The target is a type VI secretion system effector of the Hcp1 family, from Chlorobiaceae.

Target sequence: MVNNAYMIVIGQIQGKIKGPVTLAGRQDSFRVHGCSYEVVSPRDPGSGLPTGKRMHKPVTVVKDIDGASPLFMRALITNENINEVVLQFCHKDGAGRDMPYYTIRLLNAGLSGIRMLRKSDILPGAASWPSEREELSFTYQQITWKWEQGGISLTDDWKAPVV

Starting minibinder sequence: MVYRFELEGHTYTIRLRVEPEPSKKYARVHLELSVDGEEPVRQTNRVPAEGLVRQRLGSLLVQVPIDDDSTEAQVVYADGRVEPVRLTRLPAS

The predicted pose of the binder on its target:
């Protein structure tokens, strides 16, 4: 069973960039179809020893093409600071409601890229809605990972010194 | 503040002026970024007081810390690769 994930984006100039979700309690968010990020400790290939501080690659999010797609492109083109990105990964509770269990929050973020993803036309049928998606890549200064049950969290800032 | 860094045979110059807000949680930042002495790109932005400012230059995104103690910035390439760069702080004269 695939759990739902949602995103909220707050631009410094545009404010909350409104997505198409109309579900109560999640109005104006974005349904997230894919998410990836990577934090690595660089290592010498020969020795395996650390060679520098951890590196935070951009967080990449896949969403449907929607009315906000031009607004994200505007943010990219104009270098608009993205004050906050919140990603909530949910599971269903006993009533079938989406309850967040893992939250990623990016602070002082920016769009590093937008990539359009056109799904293959291999799946014929009535309007295969939606077939077009986009990949948003966010850099960030600060990231928080939170396991909601029990409130276990970690915050990292790429400016923080190594050791 | 004036910084320089080298990347792929080019010299980048960053001029940064930081105006803290009364709350001291945010600052207004004025950034000028140039490569090899060419006409700079400019922006004004509001960022967290210990934050950074971002400026695109061609296909690169340059991420610059706004505090005085920084020795490092980052360049983000179009393919998502992130590279740290060492900042050289220039004299105020």
């Amino acid at each position: 069973m695939v759990n739902n994930a949602y995103m909220i984006v707050i631009g410094q100039i545009q404010g909350k960039i409104k997505g198409p979700v109309t579900l109560a309690g999640r109005q104006d968010s974005f349904r997230v179809h894919g998410c990836s990020y990577e934090v690595v400790s660089p290592r010498d290939p020969g020795s395996g020893l650390p060679t520098g501080k951890r590196m935070h690659k951009p967080v990449t999010v896949v969403k449907d093409i929607d009315g906000a797609s031009p607004l994200f492109m505007r943010a990219l083109i104009t270098n608009e600071n993205i004050n906050e990105v919140v990603l909530q990964f949910c599971h269903k509770d006993g009533a079938g409601r989406d309850m967040p269990y893992y939250t990623i929050r990016l602070l002082n973020a920016g769009l590093s890229g937008i990539r359009m993803l056109r799904k293959s036309d291999i799946l014929p049928g009535a309007a295969s809605w939606p077939s077009e998606r986009e990949e948003l890549s966010f850099t960030y200064q600060q990231i928080t990972w939170k396991w909601e049950q029990g409130g276990i969290s970690l915050t990292d800032d790429w400016k923080a010194p190594v050791v | 503040m004036v910084y320089r860094f080298e990347l792929e045979g080019h010299t980048y110059t960053i001029r940064l002026r930081v105006e803290p807000e009364p709350s001291k949680k945010y600052a207004r930042v004025h950034l000028e970024l140039s490569v090899d002495g060419e006409e700079p790109v400019r922006q004004t932005n509001r960022v967290p007081a210990e934050g950074l400012v971002r400026q695109r230059l061609g296909s690169l995104l340059v991420q610059v810390p706004i505090d005085d103690d920084s020795t490092e910035a980052q360049v983000v390439y179009a393919d998502g690769r992130v590279e740290p760069v060492r900042l050289t702080r220039l004299p105020a004269s």

All structures and effects described here are computed, and none rests on a binding measurement.

## Trial 1: Q74I

The binder substitution Q74I is predicted to be neutral. Q74, on strand 7, packs against target W158, and isoleucine does the same. A more hydrophobic side chain might seem better suited to tryptophan, but this one finds no additional partner. The starting design remains the parent.

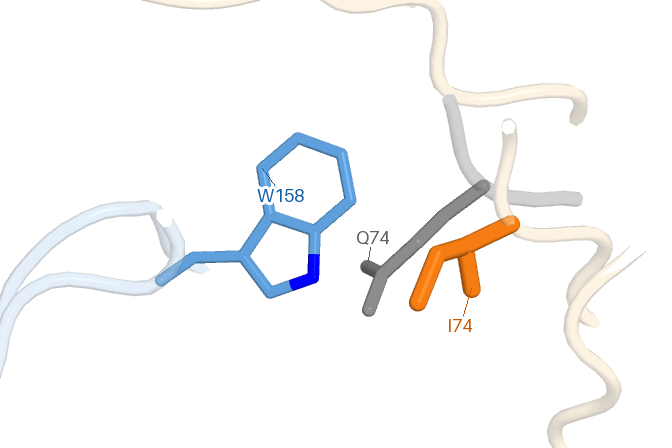
Q74I beside target W158, with the old side chain in gray, the new one in orange and target residues in blue. These views use one predicted model apiece and draw its polar contacts as dashes; the text follows the consensus of the predictions, so the two can differ.

## Trial 2: L52E/Q63L

L52E/Q63L comes out far behind in the prediction. In the parent, L52 on strand 5 lies against target Q141 and W158, while Q63 on strand 6 touches and hydrogen-bonds to target T139. The variant cannot be placed reliably on the target. A charge beside the tryptophan ring and the loss of a polar partner for threonine are both plausible causes. The pair is discarded.

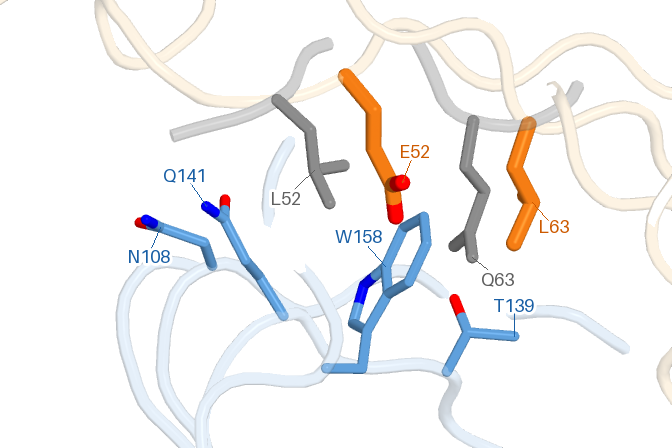
L52E/Q63L with target N108, T139, Q141 and W158.

## Trial 3: N45F/P48N/E50F/Q74H

N45F/P48N/E50F/Q74H underperforms badly in silico. On the parent's strand 4, N45 hydrogen-bonds to target Q12 and P48 rests on target N108. The backbone of loop residue E50 bonds to target Q141 and K159, and Q74 meets target W158. With all four replaced, no dependable binding mode emerges, so the loss cannot be traced to any one position. The parent is unchanged.

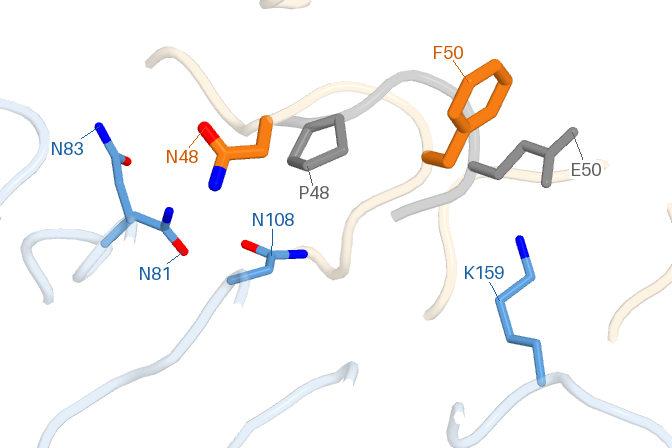
E50F and P48N with target N81, N83, N108 and K159.

## Trial 4: V47N/Q74F

V47N/Q74F is predicted to destabilize the complex severely, and is dropped. Binder V47, on strand 4, has no persistent target contact, whereas Q74 touches target W158. The variant's placement is uncertain, and the contacts do not explain why. Valine favors strands more than asparagine does, so an effect on the binder's own fold is possible.

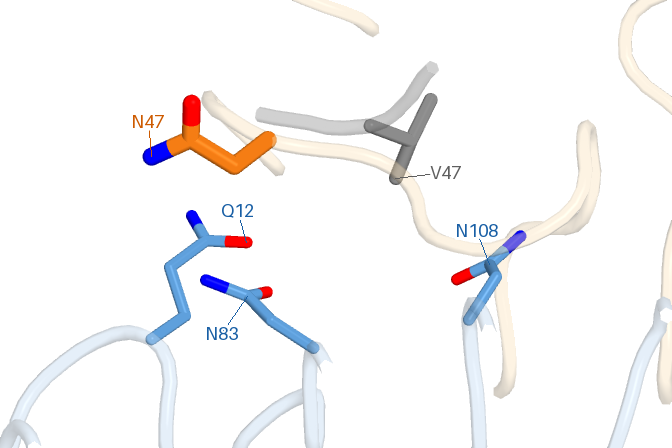
V47N, overlaid on the parent's pose, with target Q12, N83 and N108.

## Trial 5: G80N

G80N comes out ahead in the prediction. Binder G80, on strand 8, only grazes target P58. Asparagine packs against that proline and hydrogen-bonds to target T60, S112 and S137. Its amide can both donate and accept hydrogen bonds, which probably suits this cluster of hydroxyl-bearing residues. The variant becomes the parent.

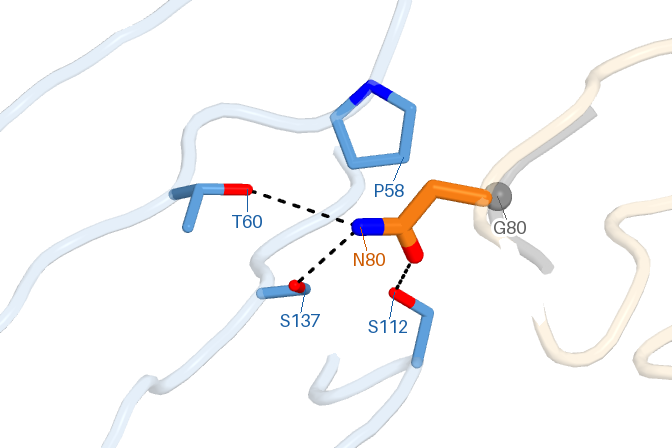
G80N with target P58, T60, S112 and S137.

## Trial 6: R54E/V82I

R54E/V82I is expected to hurt greatly. Binder R54, on strand 5, hydrogen-bonds to target N81 and T139 and to the backbone of target N108 and A109, while lying across A109 and G110. Binder V82, on strand 8, packs against target M55 and K57. The variant yields no trustworthy complex and is set aside. Glutamate is the likelier culprit, since it cannot donate hydrogen bonds as arginine does, although the conservative V82I is not tested alone.

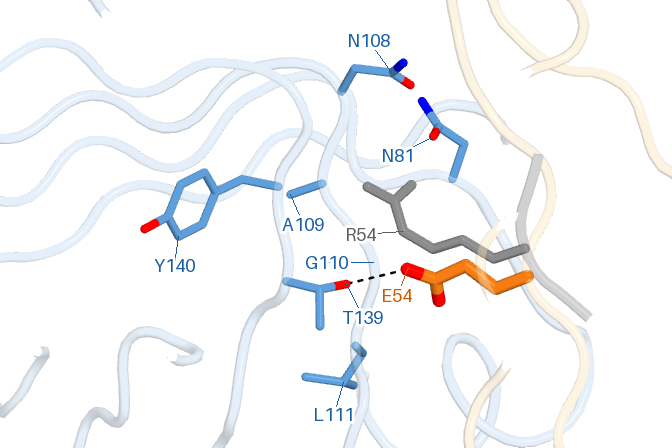
R54E with target residues including N81, N108, A109, G110 and T139.

## Trial 7: R54L

On its own, R54L is predicted to be deleterious. Leucine still touches target G110 but makes none of the arginine's hydrogen bonds. Other bonds disappear too, from binder N45 and R46 to target Q12 and from binder G51 to target K159. The arginine's reach and polar tip therefore appear to hold the neighboring interface in place. The parent keeps R54.

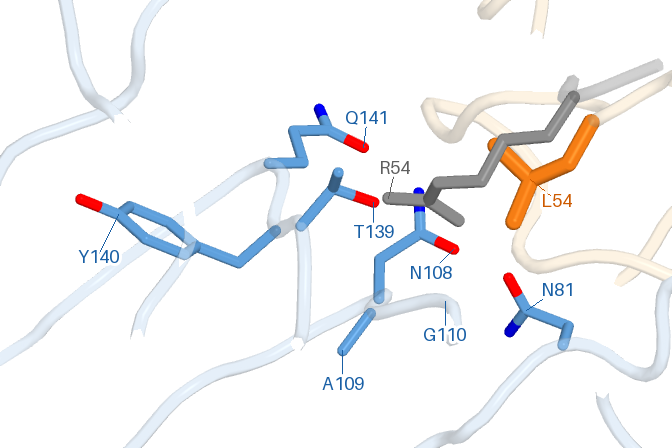
R54L with target residues including N81, N108, A109, G110 and T139.

## Trial 8: Q43D

Q43D outperforms the parent in silico and is carried forward. Binder Q43, on strand 4, makes only marginal contact with target N79, whereas aspartate hydrogen-bonds to it. The shorter side chain presumably presents an acceptor at a suitable distance.

The surrounding contacts also shift. The backbone of binder L52 gains a bond to target Q141, and binder R54 gains one to target N108. Meanwhile, binder N45 loses its bond to target Q12, and binder G51 and P65 lose contacts with target K159. The predicted benefit may reflect this whole adjustment.

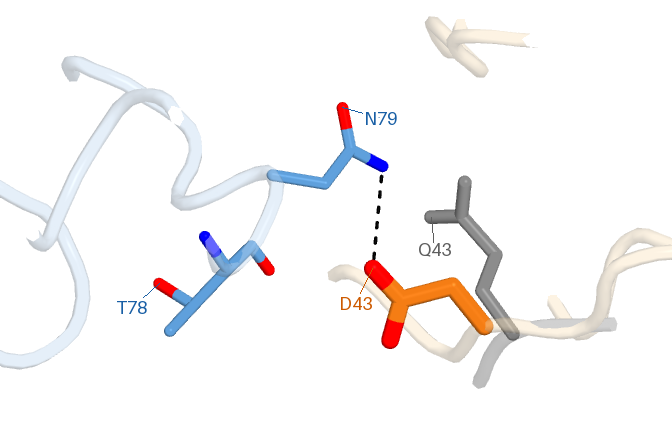
Q43D with target T78 and N79.

## Trial 9: L61M/V82E

With L61M/V82E, the design comes out behind in the prediction. Binder L61, on strand 6, packs against target S112, but methionine merely brushes L111, S112 and T139. At binder position 82, glutamate exchanges valine's contact with target M55 for contacts with K57 and P58, without forming a salt bridge to the lysine. Either loss of nonpolar packing could be responsible, and neither substitution is kept.

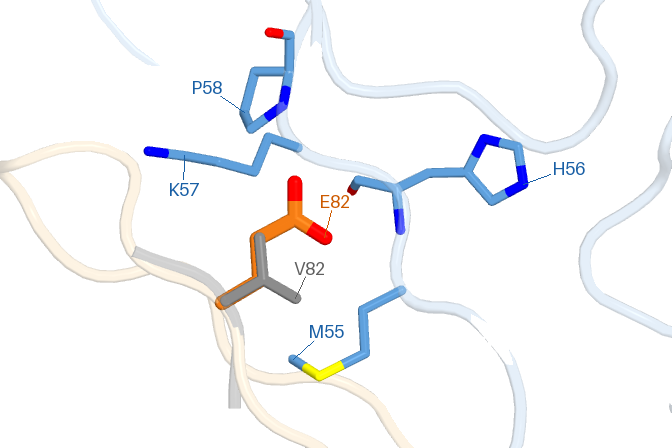
V82E with target M55, H56, K57 and P58.

## Trial 10: N45Q/R54S/D67N/Q74E

N45Q/R54S/D67N/Q74E is predicted to be strongly deleterious. In this parent, N45 bonds to the backbone of target N79 and N81, and R54 maintains its polar network. Loop residue D67 is only just in contact with target K159, and Q74 lies on target W158. The variant has no well-defined position on the target and is rejected. Shortening R54 to serine fits the earlier losses at that site, but the other substitutions may contribute.

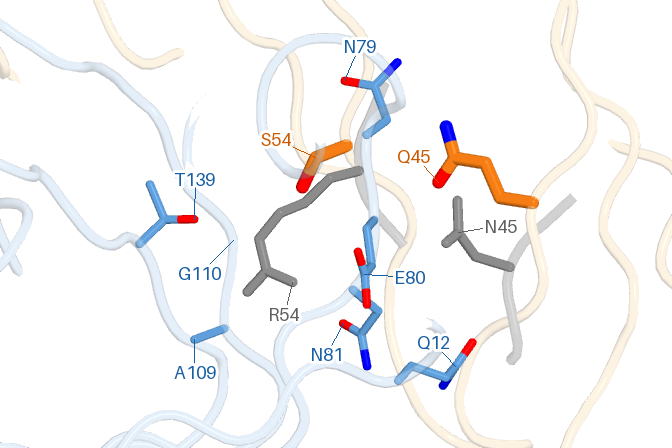
R54S and N45Q with target residues including Q12, N79, N81, A109 and T139.

## Trial 11: L52I/P84F

L52I/P84F is predicted to stabilize the complex and gives the new parent. Like leucine, binder I52 makes backbone bonds to target N108 and Q141 and packs against Q141 and W158, but it also reaches K159. On strand 8, binder P84 touches only target M55, whereas phenylalanine spans K53, M55 and W158. An aromatic ring plausibly suits this surface of methionine, tryptophan and the aliphatic part of lysine.

Elsewhere, binder P65 regains target K159 and binder E72 forms a salt bridge with target K53, while binder R54 loses a bond to target N108. Both substitutions extend the packing, so the credit cannot be divided.

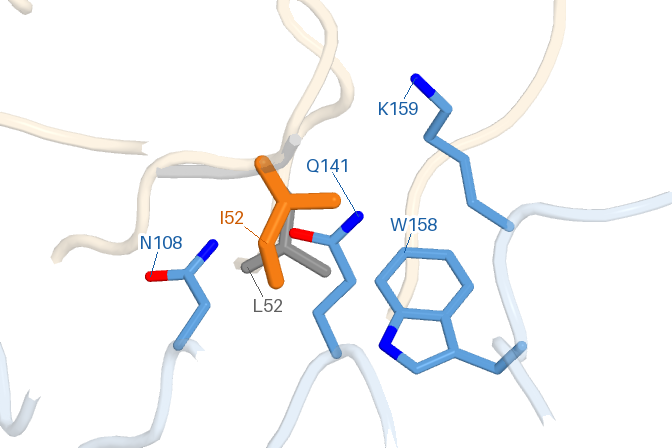
L52I with target N108, Q141, W158 and K159.

## Trial 12: Q55N/D67E/Q74F/A92S

Together, Q55N/D67E/Q74F/A92S are expected to help, and all four pass into the parent. On strand 5, binder N55 preserves the glutamine's hydrogen bond to target N79 and adds packing against it. Binder F74 keeps target W158 and also reaches H56, placing its ring by two aromatic side chains. E67 retains the salt bridge that D67 makes with target K159, and neither alanine nor serine at binder loop position 92 has a lasting target contact. Binder R54 loses its bond to target T139.

The added contacts point to positions 55 and 74, though neither is isolated. Q74F also appears in trial 4, which suggests that V47N, or the different parent, accounts for that earlier result.

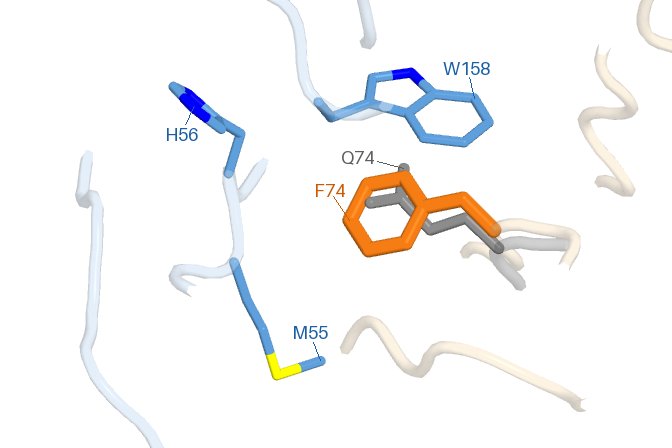
Q74F with target M55, H56 and W158.

## Trial 13: E50D

The prediction shows essentially no change for E50D. This binder loop residue bonds to target K159 through its backbone, which aspartate does equally well. Binder R46 loses its packing on target Q12 and binder E67 its salt bridge to target K159, apparently at little net cost. The parent retains E50.

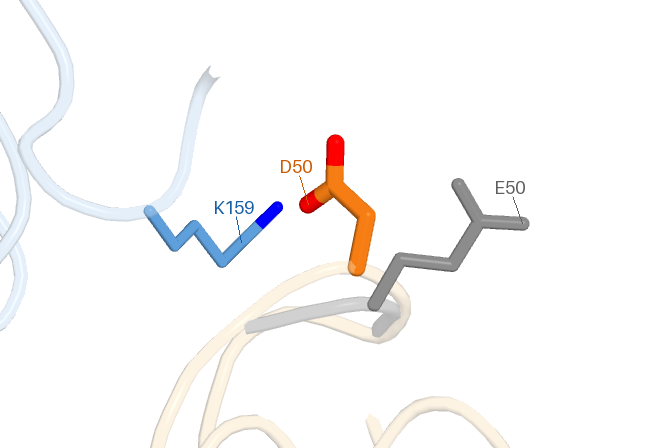
E50D with target K159.

## Trial 14: I52F/E67D

I52F/E67D underperforms by a wide margin in silico and is not adopted. Binder F52 keeps the backbone bond to target N108 but loses that to Q141. It still packs against target Q141 and W158, and now touches Y140 instead of K159. Binder D67 preserves the salt bridge to target K159.

Packing is also lost between binder R46, N55 and Q63 and target Q12, N79 and W158, respectively. Since earlier parents tolerate D67, the likelier explanation is that the bulky ring at position 52 displaces the binder's strands.

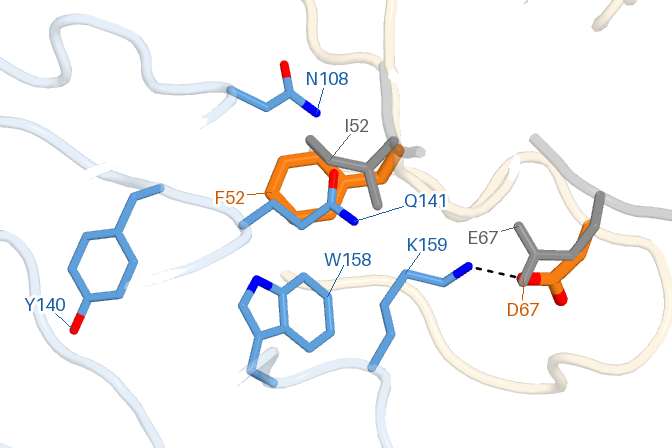
I52F/E67D with target N108, Y140, Q141, W158 and K159.

## Trial 15: N55Q/F84L

N55Q/F84L is expected to hurt. Binder Q55 scarcely reaches target N79, giving up the asparagine's hydrogen bond and packing. Binder L84 still touches target K53 and M55 but no longer meets W158. A new contact between binder F74 and target M55 evidently does not compensate. Either substitution could explain the decline, and the parent stands.

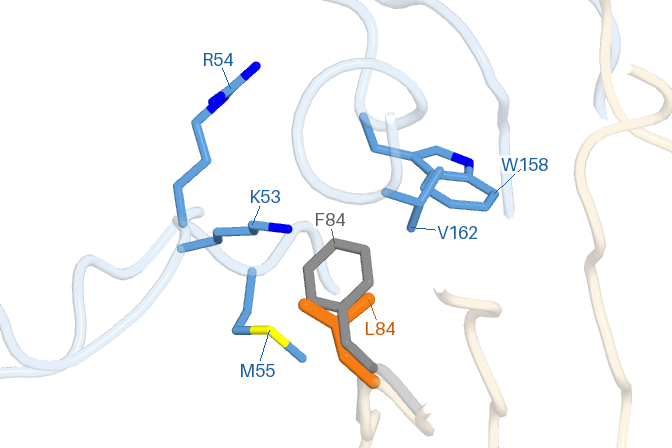
F84L with target residues including K53, M55 and W158.

## The final design

The best design is the product of trial 12, carrying Q43D/L52I/Q55N/D67E/Q74F/G80N/P84F/A92S. It comes out far ahead of the starting design in the prediction, with a confidently modelled interface.

Final sequence: MVYRFELEGHTYTIRLRVEPEPSKKYARVHLELSVDGEEPVRDTNRVPAEGIVRNRLGSLLVQVPIEDDSTEAFVVYADNRVEFVRLTRLPSS

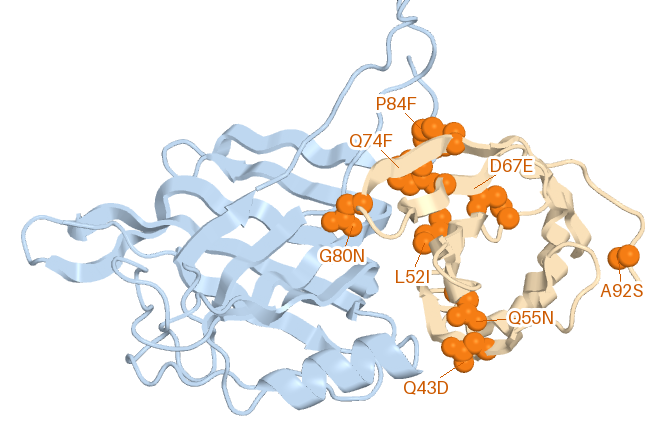
The final complex, with the target in pale blue, the binder in pale orange and side chains that differ from the start as orange spheres.

## What the target wants

The predictions favor a binder whose strands offer polar groups to one part of the target and nonpolar packing to another. The clearest polar requirements, each supported by a single substitution, are arginine at binder position 54 for target N81 and the N108–A109 backbone, asparagine at 80 near target S112 and S137, and aspartate at 43 for target N79. Binder N55 also fits against N79, though its evidence comes from combined substitutions.

Around target M55, H56 and W158, the favored design has phenylalanines at binder positions 74 and 84, isoleucine at 52 and valine at 82. Binder L61 and Q63 cover target S112 and T139, and acidic residues at binder positions 67 and 72 pair with target K159 and K53. Binder position 50 accepts either acidic side chain.

Above all, the predictions argue against replacing binder R54. With less certainty, because the substitutions come in groups, they disfavor a charged or aromatic residue at 52, glutamate at 82, a smaller side chain at 84 and asparagine in place of V47.